# Side-chain replacements in a minibinder against a DUF4352 protein

The target was a DUF4352 domain-containing protein from Cytophagales.

Target sequence: MQKVVTRSLALGLMASTLLGSGCAGSYTPIRPDRMATFQSSPANAPLQLGYQFDALRLHGHNKKYAKKEQKKGYHVVAVQVKNTTGSDVNFSRDAVLYYGDRPVIPVAADLAAHDMKQGVAIYLLYVLLNPTFTKTTTTNGYVTSSDGTTFYIGPFIAGGNMLGASLANKNFRRELEQYDLTNRTIHPGETVYGLLCLREAAVAPLRLELRTVASTPMPSAPAPAAAPALPPASSPIPGGNNN

Starting binder sequence: SIKADLAELMAAMERRVDKLADEHPELDSTEPDNFGSLPPPVRRKLYELAEEVVPKLRDLLERLDAQWREEVEAAGGDEELVNDRIREATFELL

All structures described here, and all gains, losses and neutral effects, were estimated by computation rather than measured.

## The binder's three helices

Round 1 made the replacement L57V in helix 2. The starting design, the first incumbent, had no reliable pose, so none of its residues had assignable contacts. With this replacement, predicted affinity held steady. The shorter side chain left the pose unresolved and was not kept.

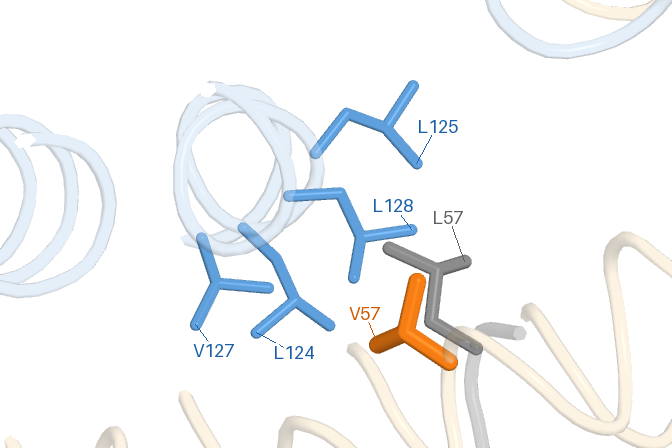
L57V is shown with target Leu124, Leu125, Val127 and Leu128, the old side chain in gray, the new in orange and the target's residues in blue. Throughout, dashed lines are the polar contacts of just the one model drawn; the text counts only contacts that most of the models share.

Round 2 exchanged an acidic side chain in helix 1 for a bulky aromatic one, E14W. For this binder, the replacement was predicted to hinder binding and was discarded. No dependable pose emerged to explain the loss.

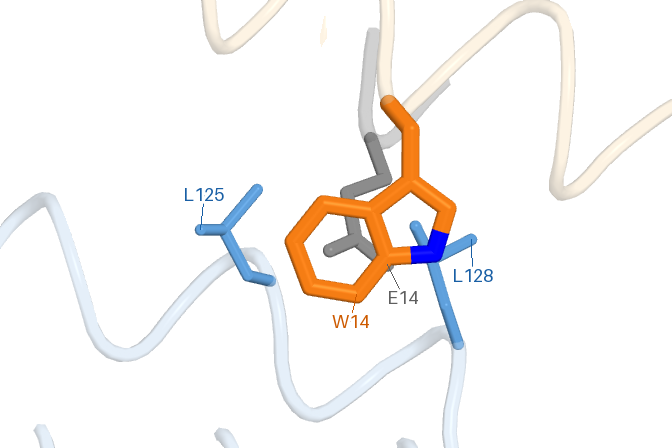
E14W is shown near target Leu125 and Leu128, with the old binder laid onto the new pose.

In round 3, A21Y enlarged a small residue farther along helix 1. It probably impaired modelled binding, and Ala21 stayed. The ring may have been too large, but the placement was too uncertain to tell.

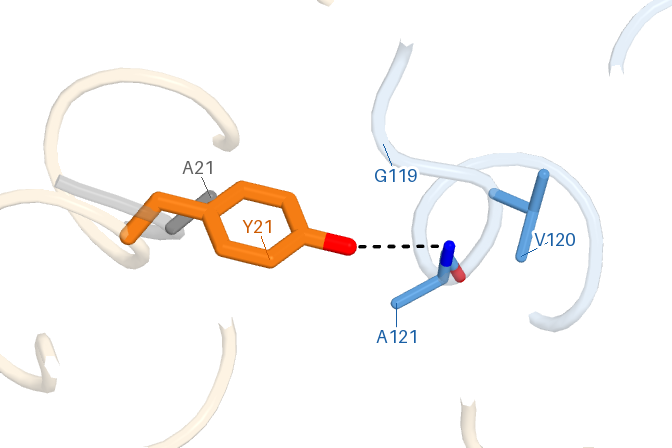
A21Y is shown near target Gly119, Val120 and Ala121, with the old binder superimposed on the new pose.

Round 4 modified the binder through D65N in helix 2 and N83F in helix 3, and its predicted affinity stayed about level. Asn65 grazed target Arg7 and Leu11, while Phe83 lay against target Thr6, Leu9, Ala10 and Leu13. Covering this largely nonpolar patch brought the pair no evident advantage, and neither replacement was kept.

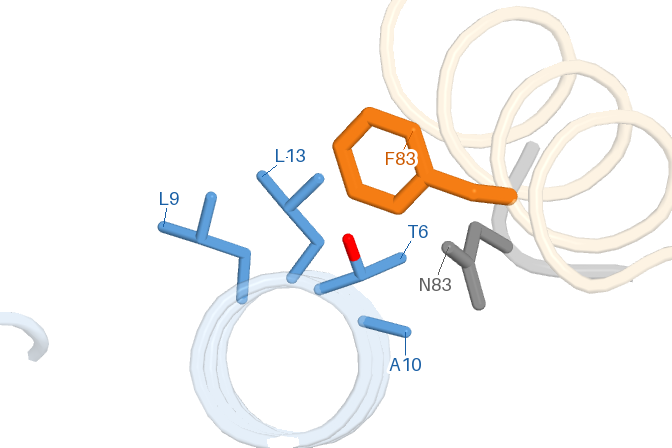
N83F is shown with target Thr6, Leu9, Ala10 and Leu13, the old binder overlaid on the new pose.

Round 5 returned to helix 1 with E14Y. This replacement hindered predicted binding, again without a trustworthy pose, and was dropped. The losses with both aromatics suggested that the position preferred glutamate's charge or flexibility.

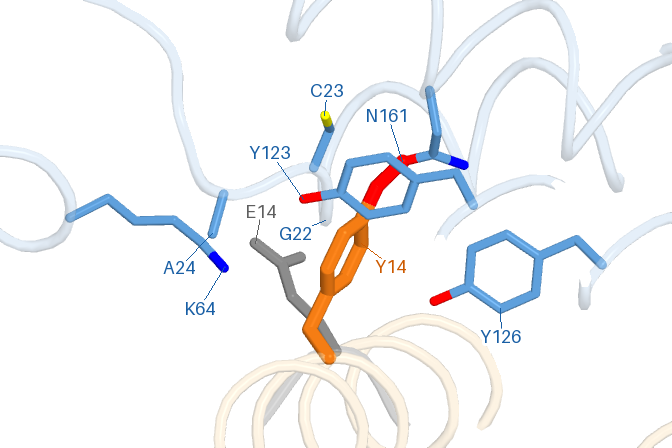
E14Y is shown among target residues including Lys64, Tyr123, Tyr126 and Asn161, with the old binder laid onto the new pose.

In round 6, L64E put a charge in place of a hydrophobic residue in helix 2. It probably made no difference to computed binding. The pose remained undetermined, and the incumbent stood.

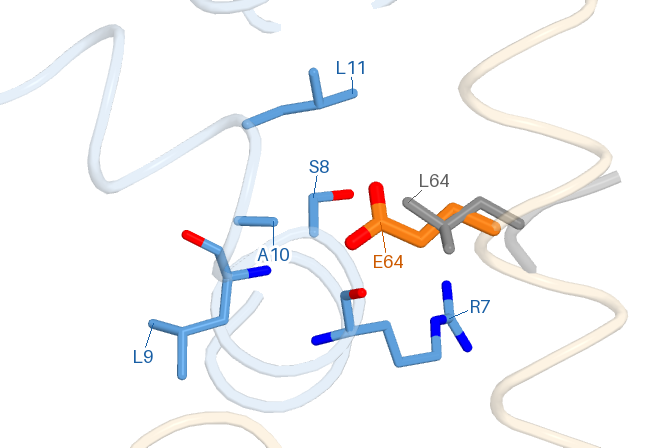
L64E is shown beside target Arg7 through Leu11, with the old binder superimposed on the new pose.

Round 7 altered helix 1 through A21L, and predicted affinity fell. No contacts could be assigned, but the losses with both leucine and tyrosine pointed to a need for a small residue. Ala21 was retained.

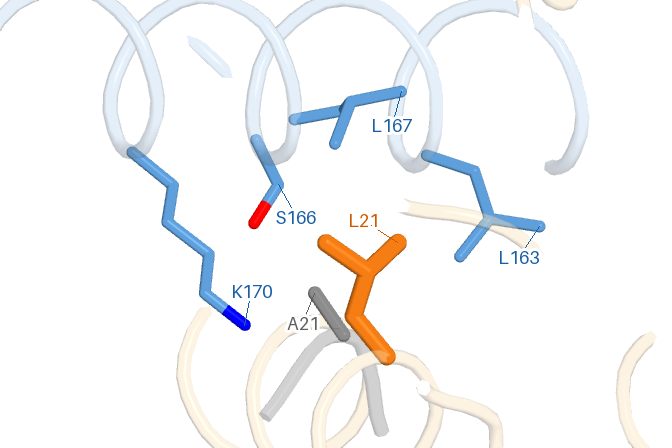
A21L is shown with target Leu163, Ser166, Leu167 and Lys170.

## The loop after helix 1 and its surroundings

Round 8 replaced an aromatic residue in the binder's loop with a small polar one, F35N. For this binder, the change was neutral in the predictions and was not adopted. Without a settled pose, the ring's role could not be judged.

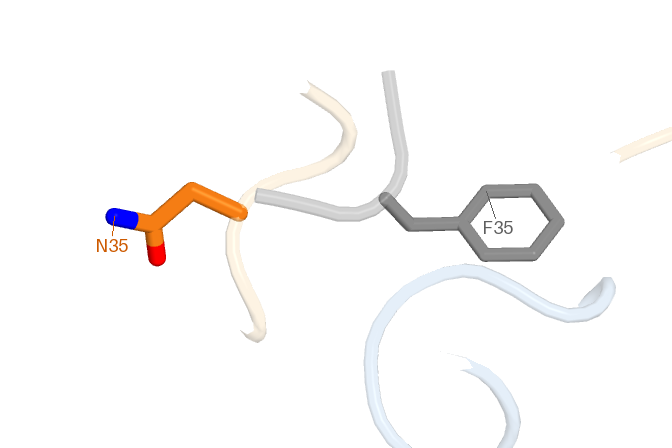
F35N is shown with the old binder overlaid on the new pose and no target residue near enough to draw.

In round 9, L38Y replaced a loop leucine whose contacts were likewise unknown. It probably improved binding, by a large computed margin, and the variant became the incumbent. Tyr38 hydrogen-bonded to the backbone of target Gly160 and rested against target Leu163. Glycine leaves its backbone accessible, so a ring tipped with a hydroxyl plausibly anchored the loop by reaching that backbone while covering the nearby leucine.

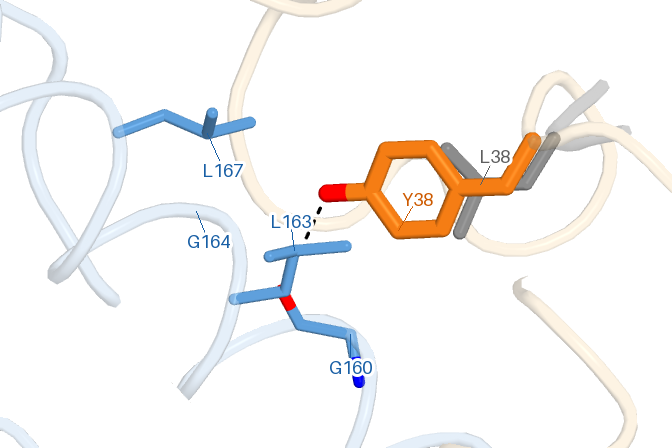
L38Y is shown with target Gly160, Leu163, Gly164 and Leu167.

Round 10 combined P32A and D33R in the same loop, where Pro32 had touched target Ser26 and Asp33 had lacked a consistent partner. Through these replacements predicted affinity rose, and both were carried forward. Ala32 kept the Ser26 contact and met target Gly164, forming a hydrogen bond between backbones. Arg33 lay against target Cys23 and Ala24 and bonded to the latter's backbone.

The pose shifted, bringing binder Leu64 onto target Leu9 and separating binder Leu57 and Thr90 from target Leu124 and Leu18, respectively. Removing proline frees a backbone amide, and arginine reaches farther than aspartate, so either replacement could have contributed.

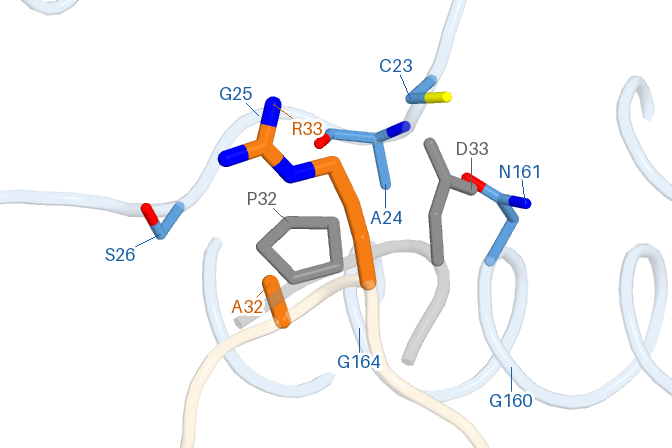
P32A and D33R are shown with target Cys23 through Ser26, Gly160, Asn161 and Gly164.

In round 11, Y38T replaced the tyrosine that contacted target Leu163 and by then bonded to the backbones of target Gly160 and Gly164. The replacement was predicted to hinder binding, so Tyr38 stayed. Thr38 only brushed Leu163, and as the pose moved, binder Ala21 and Asp28 lost contacts with target Lys170. A hydroxyl alone was apparently insufficient without the ring's reach and surface.

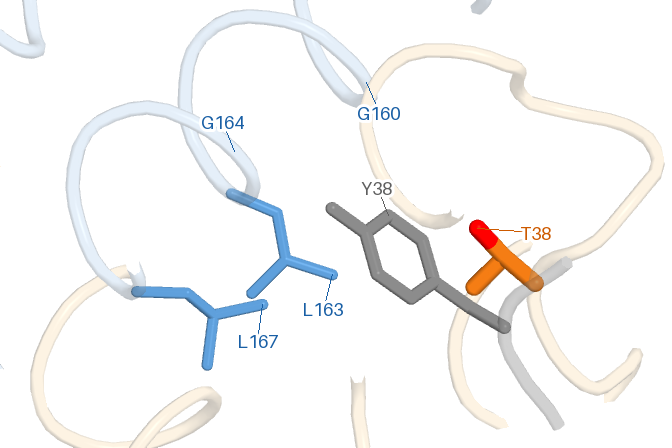
Y38T is shown with target Gly160, Leu163, Gly164 and Leu167.

Round 12 tested D18E in helix 1, where Asp18 had hydrogen-bonded to target Ser166. The replacement probably impaired modelled binding and was rejected. Glu18 instead formed a salt bridge with target Lys117, while binder Val17 left target Val120 and binder Leu64 left target Leu9. The extra methylene seemingly redirected the carboxylate to a partner that did not compensate for these losses.

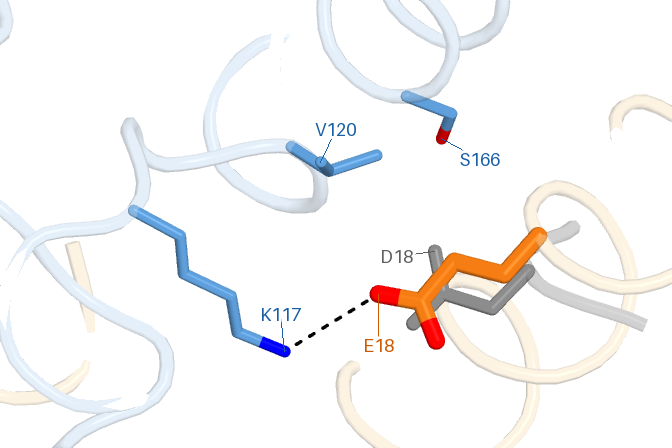
D18E is shown with target Lys117, Val120 and Ser166.

In round 13, A32G removed the methyl group from the loop residue that touched target Ser26 and Gly164 and hydrogen-bonded to the latter. Predicted affinity held steady, and Ala32 remained. Gly32 scarcely met Gly164, while binder Arg33 gained contact with target Asn161. The methyl thus appeared dispensable, although the gain in round 10 could still have come from losing proline or from D33R.

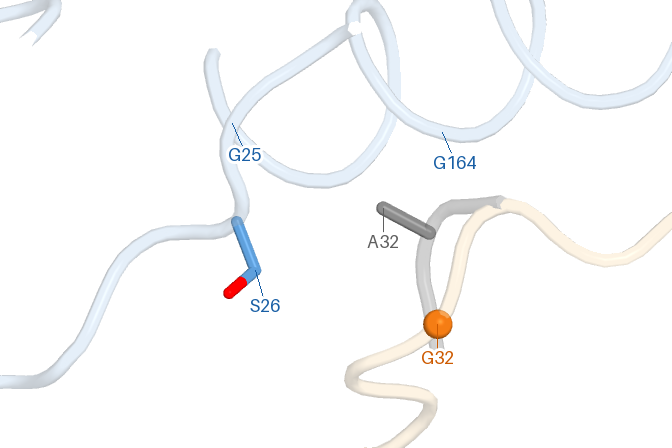
A32G is shown with target Gly25, Ser26 and Gly164.

## The contact surface of helices 2 and 3

Round 14 introduced L57F in helix 2, where Leu57 had sat against target Leu125 and Leu128. For this binder, the replacement was computed to be binding-neutral and was not kept. Phe57 contacted target Leu124, Leu125 and Val127, apparently trading one set of hydrophobic contacts for another. Together with the earlier valine, this suggested a tolerance for nonpolar residues of different sizes.

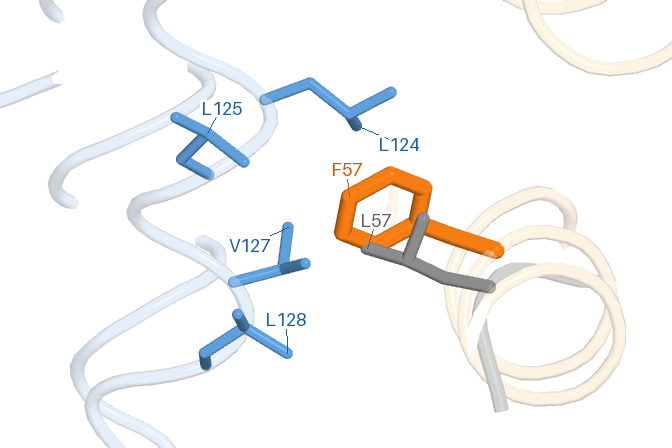
L57F is shown with target Leu124, Leu125, Val127 and Leu128.

In round 15, L61R replaced a helix 2 leucine that had only skimmed target Leu128. It probably improved modelled binding, and the variant became the incumbent. Arg61 hydrogen-bonded to the backbones of target Thr6 and Leu128 and lay along target Leu128 and Phe133. The pose adjusted, adding contacts such as binder Leu20 with target Leu163 and losing others, such as binder Tyr47 with target Pro155. Arginine's length likely let it bridge two target segments, its stem supplying packing and its tip donating hydrogen bonds.

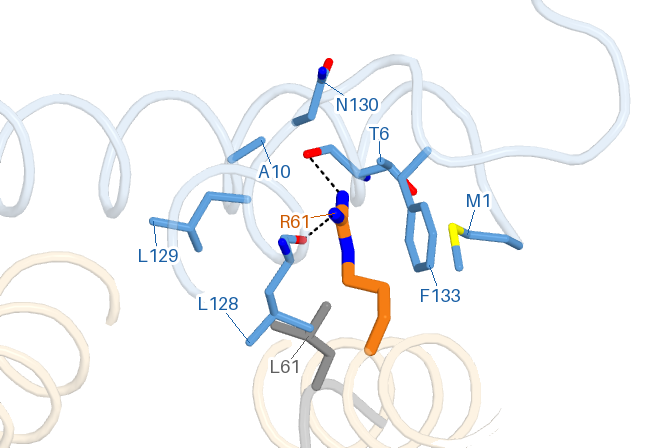
L61R is shown among target residues including Thr6, Leu128, Leu129 and Phe133.

Round 16 paired W68F in helix 2 with I86V in helix 3. Trp68 had covered target Val5, Ser8 and Leu9, and Ile86 had contacted target Leu9 and Leu13. With both side chains reduced, predicted affinity was little changed, and the incumbent stood. In a shifted pose, Phe68 had no persistent contact, Val86 grazed target Leu129, and binder Thr90 settled against that same leucine. These contacts did not explain why the lost packing cost so little.

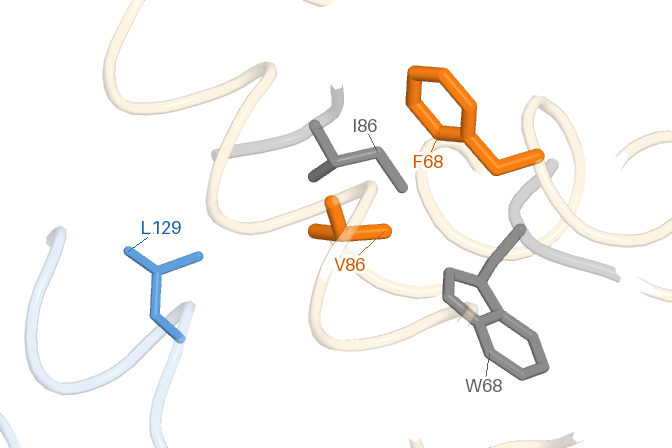
W68F and I86V are shown with target Leu129, the old binder laid onto the new pose.

## The interface as a whole

The best design carried P32A, D33R, L38Y and L61R. It had a confidently modelled interface and was predicted to bind far better than the start.

Final binder sequence: SIKADLAELMAAMERRVDKLADEHPELDSTEARNFGSYPPPVRRKLYELAEEVVPKLRDLRERLDAQWREEVEAAGGDEELVNDRIREATFELL

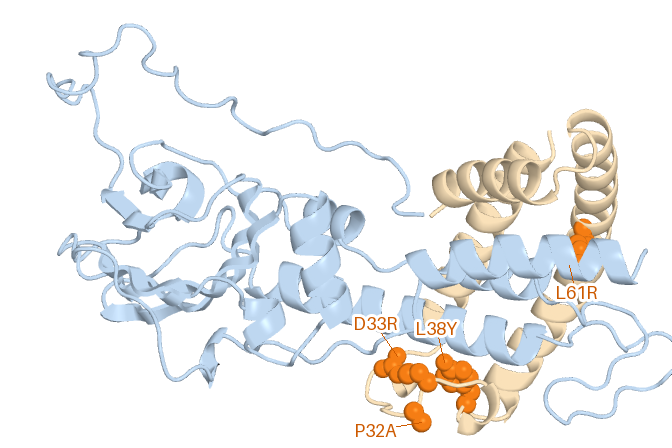
The final complex is shown with the target in pale blue, the binder in pale orange and the side chains that differ from the start as orange spheres.

The predictions favored long side chains that combined packing with hydrogen bonds to the target's backbone: tyrosine at binder position 38, reaching target Gly160 and Gly164, and arginine at 61, linking target Thr6 and Leu128. They also favored alanine or glycine at 32 together with Arg33, which finally lay against target Gly164 and Leu167.

In helix 1, the preferred residues were Glu14, salt-bridged to target Lys117; the short Asp18, bonded to target Ser166; and the small Ala21, close against target Leu167. Binder Val17, Leu20 and Leu46 surrounded target Leu163, and binder Asp28 paired with target Lys170 and Arg174, although these positions were never varied.

The replacements tried at binder positions 35, 57 and 64, and the pairs at 65 and 83 and at 68 and 86, changed little, though several were assessed before the pose was defined. The predictions argued against aromatics at 14, a longer acid at 18, bulk at 21, and side chains at 38 that lacked tyrosine's combination of reach and hydroxyl.